# An antibody Fv against a Methanobrevibacter PRC-barrel domain-containing protein

Target, the PRC-barrel domain-containing protein from Methanobrevibacter: MKVKDLLGMKVLDTDAKEVGKVVDADFDSESGQIQKLTISLKKNMISSDEVVVRYDNIKSIGDYVLLDVNIIKG

Starting Fv, numbered sequentially along each chain: VH: EVQLVESGGGLVQPGGSLRLSCAASGFTLSNKVIHWVRQAPGKGLEWVAVILVDIGKTAYADSVKGRFTISADTSKNTAYLQMNSLRAEDTAVYYCARFQTGGYRQQSYWGQGTLVTVSS VL: DIQMTQSPSSLSASVGDRVTITCRASQDIDDDLAWYQQKPGKAPKLLIYSASTLQSGVPSRFSGSGSGTDFTLTISSLQPEDFATYYCQQEDITSTTFGQGTKVEIK

Folding the sequences together gives this model.
């Protein structure tokens, strides 16, 4: 998987609802491991709301990023 | 090279059943999204169903809910569409498709289609 | 569910013409819209995604615009290979909807 495939990828929560898109990623330069993803939240038309999710809270990455936590309450 | 190949189409009577297969190659179905899209002769594209493979979450168009079931078998790298209680309006070419949407680099993969004819 | 309405249903045009096709969503879909081209007997081909991003290998005469509910596909100078049917698609991982199509025919 290329970094460009990850950037812009849609993110689903534990209920498989779309919560946003990946806009950035933090890597450990020594191990090459992803440490966190920055997610731009859906429905922030006037301001950029971003949430940082640790890699430990990512269940899978494929055609979408699946979280094992719910980052949007309600 | 990514390929999707549909099979299992044919002629079937109203009320009958048919199972379509979508064999994937060049990628594994794990954590992928597979859709079925159909096109009646001379008509437009109609979305039918989706499966988020590893989650197993599915959704269906209202026109097929309760009659069609999408599934996947990752050990065979194949998705399926079980079609029951078929009607004449289900006559169409059925495509399986993989959309990678919302990315800075987007991909859209379609099979060649398989024809299903529902006729007395 | 979201419905996608294309306009016109068909049009006749000559090589070199500027062609405009519109698509309206029944509710706000932000920029989650794709455009496809389909020729008879073939699977659809992705032209534009995220409303305005041109797919790799697609000629620059194709462009997309819009956000929210109103979207436009433009072909700036129609070529012989552009006679086809065009579909808009609402991009959603868990469900998707196509417009009814616009057939572009040679005049």
């Amino acid at each position: 998987m290329k970094v460009k495939d990850l950037l812009g990828m849609k993110v689903l929560d534990t209920d498989a609802k779309e919560v946003g898109k990946v806009v950035d990623a933090d890597f450990d330069s020594e191990s090459g491991q992803i440490q966190k993803l920055t997610i731009s939240l859906k429905k922030n038309m006037i301001s950029s709301d971003e949430v940082v999710v640790r890699y430990d809270n990512i269940k899978s990455i494929g055609d979408y990023v699946l979280l094992d936590v719910n980052i949007i309450k309600g | 090279e990514v390929q999707l190949v549909e099979s299992g189409g044919g002629l079937v009577q109203p009320g009958g059943s048919l199972r379509l297969s979508c064999a994937a190659s060049g990628f594994t179905l794990s954590n992928k999204v597979i859709h079925w899209v159909r096109q009646a002769p001379g008509k437009g594209l109609e979305w039918v169903a989706v499966i988020l493979v590893d989650i197993g979450k599915t959704a269906y168009a209202d026109s097929v809910k309760g009659r069609f079931t999408i599934s996947a078998d990752t050990s065979k790298n194949t998705a399926y569409l079980q079609m029951n209680s078929l009607r004449a309006e289900d006559t169409a070419v059925y495509y399986c498709a993989r959309f990678q949407t919302g990315g800075y680099r987007q991909q859209s993969y379609w099979g060649q289609g398989t024809l299903v004819t529902v006729s007395s | 569910d979201i419905q996608m309405t294309q306009s016109p249903s068909s049009l006749s045009a000559s090589v070199g013409d500027r062609v405009t096709i519109t698509c309206r969503a029944s509710q706000d879909i932000d920029d989650d819209l794709a455009w496809y081209q389909q020729k008879p007997g073939k699977a659809p081909k992705l032209l534009i995604y995220s409303a305005s991003t041109l797919q790799s290998g697609v000629p620059s005469r194709f462009s997309g615009s819009g956000s929210g509910t109103d979207f436009t596909l433009t072909i700036s100078s129609l070529q012989p290979e552009d006679f086809a049917t065009y579909y808009c698609q609402q991009e959603d991982i868990t469900s998707t909807t196509f417009g009814q199509g616009t057939k572009v025919e040679i005049k």

No affinities were measured, and all structures and binding outcomes here are computed predictions.

## The edges of the interface

The first candidate was VH I55F/VL D32E. VH Ile55 had rested on target Tyr64 and Leu66, while VL Asp32 formed salt bridges with target Lys10 and Lys21. The model expected essentially unaltered binding. Phe55 kept Leu66 but traded Tyr64 for target Thr14, Asp15 and Ala16. Glu32 held Lys10, but both it and VL Asp31 lost Lys21. Gains and losses may have cancelled.

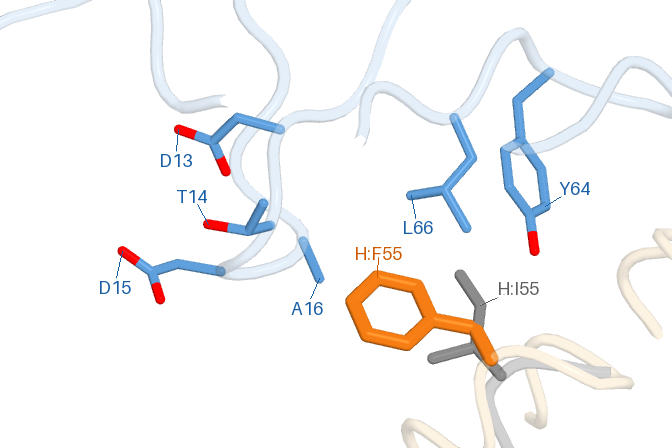
VH I55F near target Ala16, Tyr64 and Leu66, with the old side chain gray, the new one orange and target residues blue. In every panel, a dashed line is a polar contact in that particular model; the text follows the consensus of the predictions, so the two can differ.

Next came VH N31L/K57R. Asn31 had made a backbone-to-backbone hydrogen bond with target Asp63, and Lys57 lay against target Ala16. The change seemed to do little to predicted binding. Leu31 added contact with target Ser60, Arg57 stayed on Ala16, and VH Ile55 left Leu66. The bond to Asp63 survived, plausibly because it needed only the main chain.

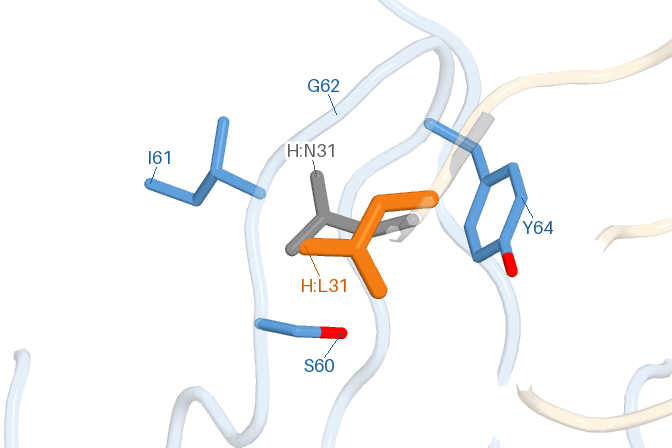
VH N31L beside target Ser60, Ile61, Gly62 and Tyr64.

VH R105K altered a CDR-H3 arginine that formed a salt bridge with target Asp5. Predicted affinity stayed about where it was. Lys105 touched Asp5 without the bridge, suggesting that this ion pair contributed little.

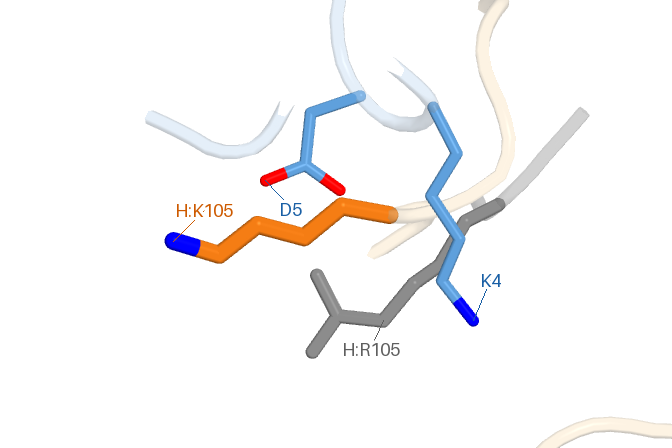
VH R105K beside target Lys4 and Asp5.

VL D31S removed an aspartate paired with target Lys21. The computed verdict was that the edit was inconsequential. Ser31 found no lasting partner. Exposed salt bridges often gain little over contact with water, which may explain the tolerance. The starting design remained the running best.

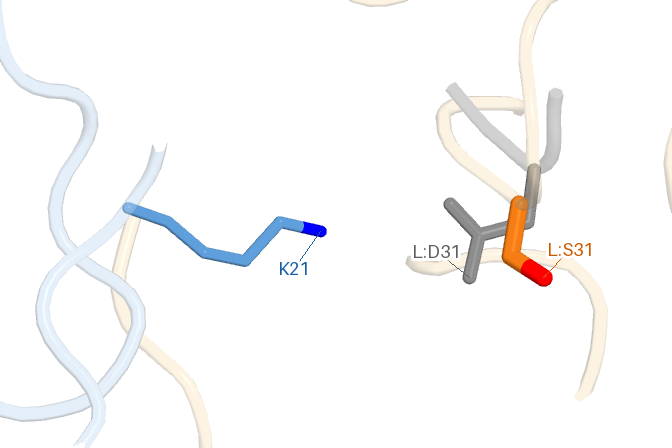
VL D31S near target Lys21.

## Around target Asp63 and Tyr64

VH R98T replaced the arginine at the base of CDR-H3, which formed a salt bridge with target Asp63. In this binder, the edit boosted predicted binding and gave a new running best.

Thr98 itself made no persistent target contact. Instead, VH Lys32 took over the bridge to Asp63, VH Asp54 hydrogen-bonded to target Tyr64, and VH Thr101 paired backbones with target Lys10. VH Ile55 lost Tyr64 and Leu66, and VH Tyr104 lost target Leu7. Removing the long side chain probably let the loops settle into a better hydrogen-bonding arrangement.

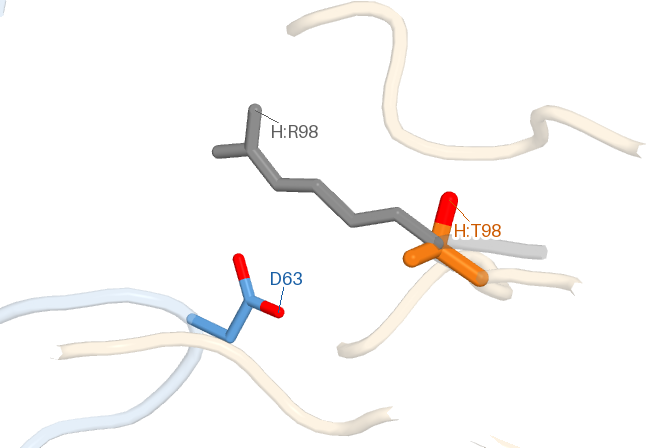
VH R98T near target Asp63.

VH K57R/T98R restored that arginine and changed Lys57, which touched target Ala16 and hydrogen-bonded to the backbone of target Asp15. With both in place, the target was predicted to be engaged worse than by the running best. Arg57 bonded to the Ala16 backbone, Arg98 reclaimed Asp63, and the gains at VH Lys32, Asp54 and Thr101 vanished. Since K57R had been tolerated in an earlier pair, Arg98 was the likelier cause.

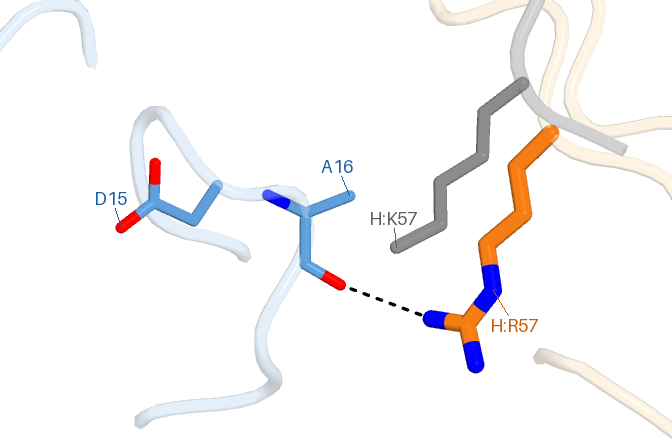
VH K57R beside target Asp15 and Ala16.

The next candidate was VH N31L/D54E. Asn31 now lay against target Gly62 while bonding to the Asp63 backbone, and Asp54 hydrogen-bonded to target Ser60 and Tyr64. The model expected improved binding, and both edits were carried forward.

Leu31 and Glu54 kept the same partners. VH Gln106 gained a hydrogen bond to Asp63, while VH Arg105 lost its links to Gly62 and Asp63 and approached the like-charged target Lys2. These contacts did not clearly explain the gain, and neither edit could be credited alone.

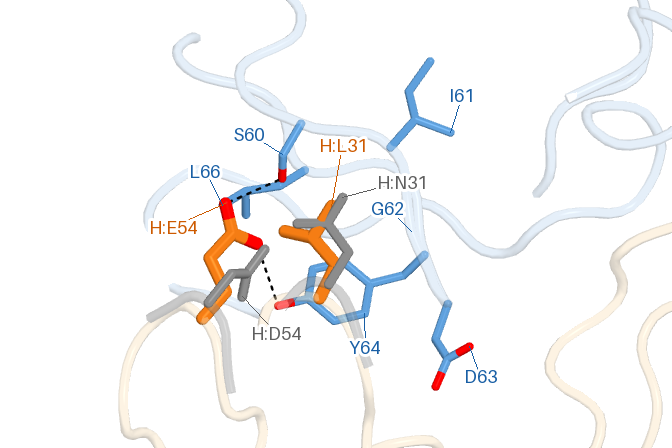
VH N31L/D54E beside target Ser60, Gly62, Asp63 and Tyr64.

## CDR-H3 and the light chain, near target Lys4 and Glu18

VH Y104D/VL D92S changed a tyrosine resting on target Lys4 and an aspartate close to the negatively charged target Glu18. The change seemed to help predicted binding, and this candidate became the running best.

Asp104 engaged Lys4 through both a salt bridge and its own backbone, while Ser92 only grazed target Lys10 and Glu18. VH Arg105 moved away from Lys2, settled on target Asp5 and Met9, and bonded to the Gly62 backbone; VH Gln106 released Asp63. Adding an attraction and removing a repulsion could both have helped, but their shares were not separated.

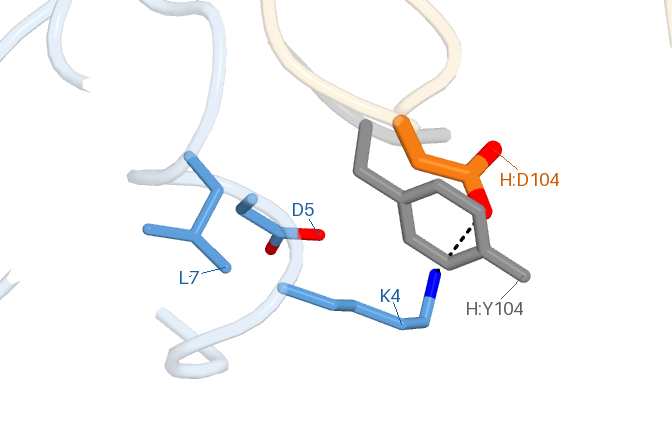
VH Y104D beside target Lys4, Asp5 and Leu7.

VH D104S/VL S92A then replaced the aspartate holding target Lys4 and the serine skimming Lys10 and Glu18. Affinity was predicted to decrease. Ser104 hydrogen-bonded to target Asp5 instead, and VH Arg105 lost target Met9 and the backbones of Gly62 and Asp63. Ala92 remained as peripheral as the serine, so losing the Lys4 anchor was the more plausible cause.

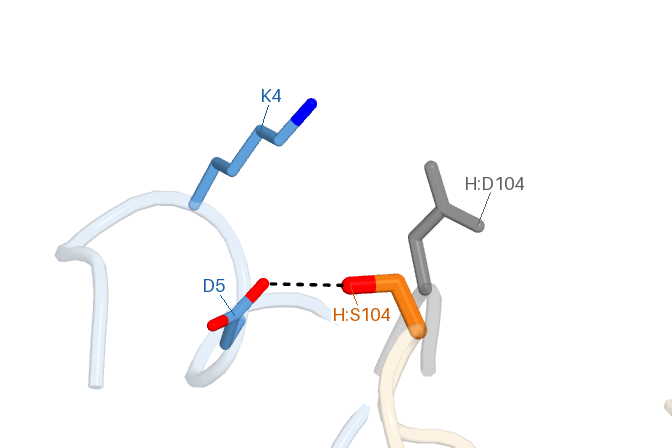
VH D104S beside target Lys4 and Asp5.

In VH R105K/VL S92D, the arginine being replaced touched target Asp5 and Met9 and bonded to the Gly62 and Asp63 backbones, while the serine had only glancing contacts. The predicted verdict was detrimental. Lys105 kept only Asp5, Asp92 again sat near target Glu18, and VH Asp104 lost its backbone bond to Lys4. R105K had been harmless earlier, but the arginine now had more partners for its branched head to serve. The restored repulsion could also have been responsible.

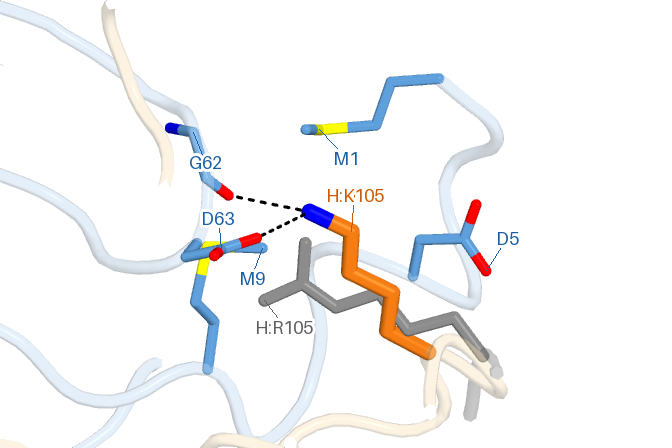
VH R105K among target Asp5, Met9, Gly62 and Asp63.

VH G103F put an aromatic ring on a glycine that lightly brushed target Lys4, Asp5 and Leu7 through Met9. In this binder, the edit reduced predicted binding. Phe103 reached target Met1, and VH Gly102 and Arg105 found new backbone partners. However, VH Thr101 lost its bonds to Lys10 and Asp63, and VH Asp104 lost its backbone bond to Lys4. The ring probably could not fit without displacing the loop.

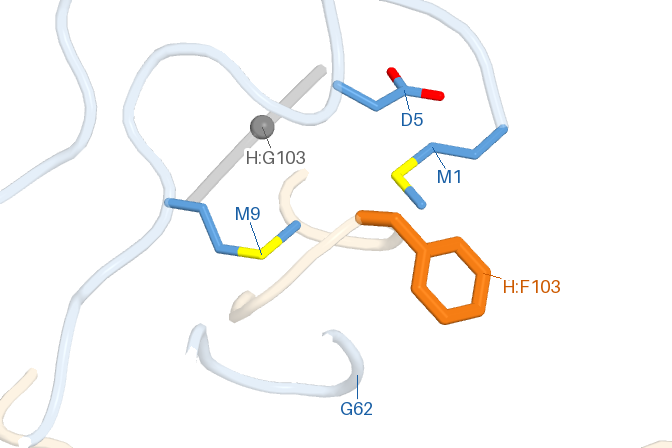
VH G103F, with the old binder overlaid on the new pose, near target Met1, Asp5, Met9 and Gly62.

VH E54V/D104Y replaced the glutamate bonded to target Ser60 and Tyr64 and the aspartate paired with target Lys4. In the model, this candidate engaged the target far worse than the running best. Val54 had no stable contact. Tyr104 touched and hydrogen-bonded to Lys4 but offered no charge, and VH Arg105 left Asp5, Met9 and Gly62 for the vicinity of Lys2. Tyr104 had been present in earlier running bests, so the size of the drop suggested an added cost from valine, whose side chain cannot form hydrogen bonds.

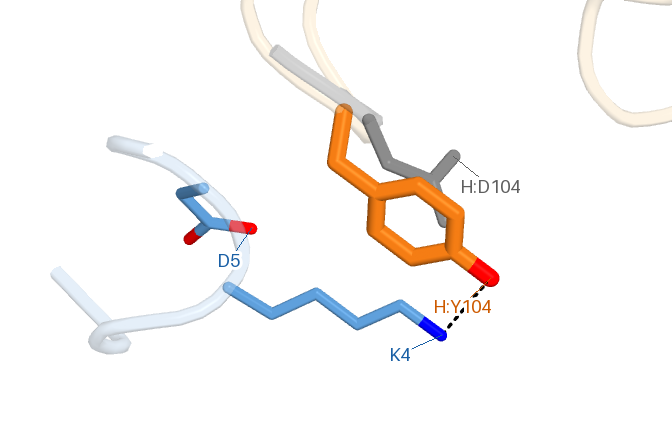
VH D104Y beside target Lys4 and Asp5.

VL D32E, this time alone, lengthened the aspartate that bridged target Lys10 and Lys21 near Glu18. The model expected binding to be about unaltered. Glu32 kept both bridges and lay more closely against the lysines, but remained near Glu18. Either acid apparently served.

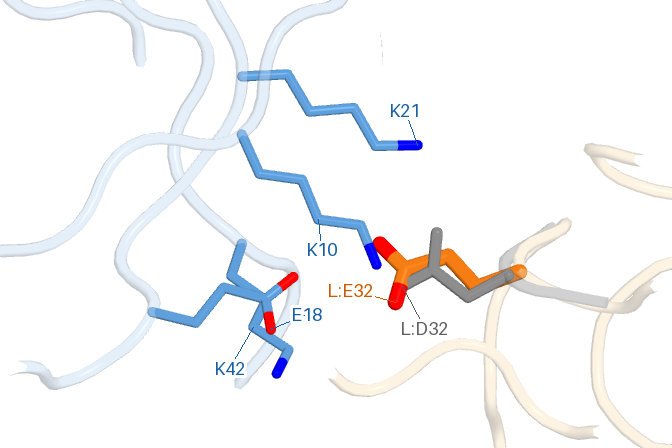
VL D32E among target Lys10, Glu18, Lys21 and Lys42.

## The backbone of the binding loops

VH G103Y returned to the glycine skimming the target from Lys4 to Met9. The change seemed to hurt predicted binding. Tyr103 touched target Met1 and Gly62, and the VL Ile93 backbone gained a bond to target Glu18. As with phenylalanine, the backbone bonds from VH Thr101 to Lys10 and from VH Asp104 to Lys4 disappeared, and here VH Arg105 also left Met9. The shared losses pointed to a need for glycine's small size or flexibility.

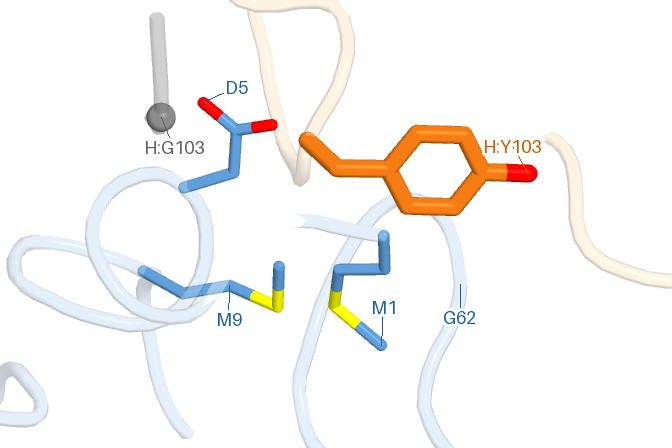
VH G103Y, with the old binder overlaid on the new pose, near target Met1, Asp5, Met9 and Gly62.

VH G102R/VL E91D changed a glycine in faint contact with target Asp5, Gly8 and Met9, and a glutamate whose backbone bonded to target Lys10. Predicted affinity decreased. Asp91 kept its bond, while Arg102 lay on Asp5 and Met9, bonded to the Gly62 backbone and formed a salt bridge with Asp63. Despite these and other new contacts, VH Thr101 lost Lys10 and Asp63, and VH Asp104 lost its backbone bond to Lys4. Rearrangement of CDR-H3 probably outweighed the additions, although E91D could not be ruled out.

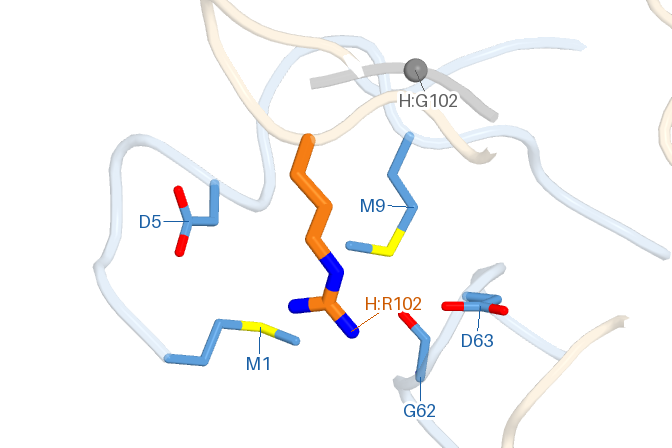
VH G102R among target Asp5, Met9, Gly62 and Asp63.

VH L31P/VL T94Y replaced the leucine that touched target Gly62 and paired backbones with Asp63, and a threonine at the fringe of target Ala16. The computed verdict was unfavorable. Pro31 lost that backbone bond and only brushed Asp63 and Tyr64, while Tyr94 found no lasting partner. VH Glu54 also lost Tyr64, and the CDR-H3 links to Lys4 and Met9 were disturbed. Proline's constrained backbone may have unseated CDR-H1, though the edits were not tested apart.

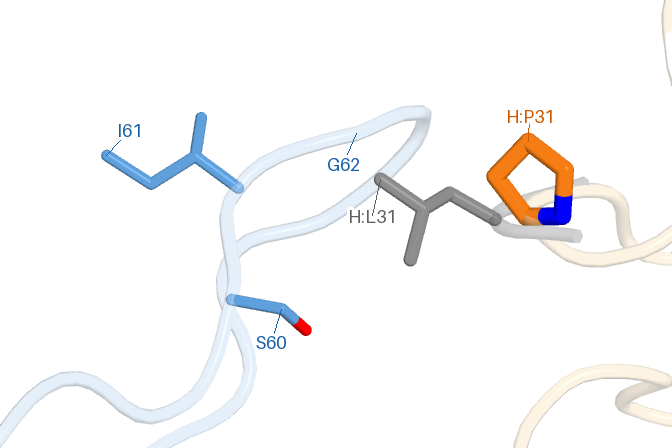
VH L31P beside target Ser60, Ile61 and Gly62.

## What the target wants from a binder

The best design overall carried VH N31L/D54E/R98T/Y104D and VL D92S. It was predicted to bind far better than the start, with a confidently modelled interface.

Final Fv: VH: EVQLVESGGGLVQPGGSLRLSCAASGFTLSLKVIHWVRQAPGKGLEWVAVILVEIGKTAYADSVKGRFTISADTSKNTAYLQMNSLRAEDTAVYYCATFQTGGDRQQSYWGQGTLVTVSS VL: DIQMTQSPSSLSASVGDRVTITCRASQDIDDDLAWYQQKPGKAPKLLIYSASTLQSGVPSRFSGSGSGTDFTLTISSLQPEDFATYYCQQESITSTTFGQGTKVEIK

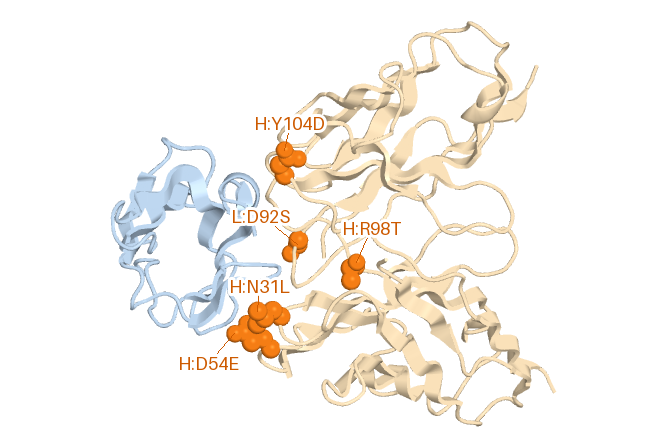
The final complex, with the target pale blue, the binder pale orange and side chains that differ from the start as orange spheres.

The predictions favored a close hold on the target's Gly62–Tyr64 loop. VH Leu31 and Val33 bonded to Asp63 through their backbones, and VH Lys32 supplied its counter-charge, with threonine preferred to arginine at VH 98. Target Tyr64 took hydrophobic contact from VH Val33 and Leu52 and, with Ser60, hydrogen bonds from an acid at VH 54.

In CDR-H3, the favored designs kept glycines at VH 102 and 103, Thr101 paired with the target Lys10 backbone, aspartate at 104 facing Lys4, and arginine at 105 reaching the Gly62 and Asp63 backbones. In VL, either acid at 32 suited target Lys10 and Lys21, the charge at 31 appeared dispensable, and a small neutral residue at 92 avoided repelling target Glu18.

The predictions argued most directly against arginine at VH 98 and aromatic rings at VH 103. Paired edits also cautioned against bulk at VH 102, proline at VH 31, losing the acids at VH 54 and 104, and an acid at VL 92. New side-chain contacts did not make up for disrupting the backbone hydrogen bonds of CDR-H3.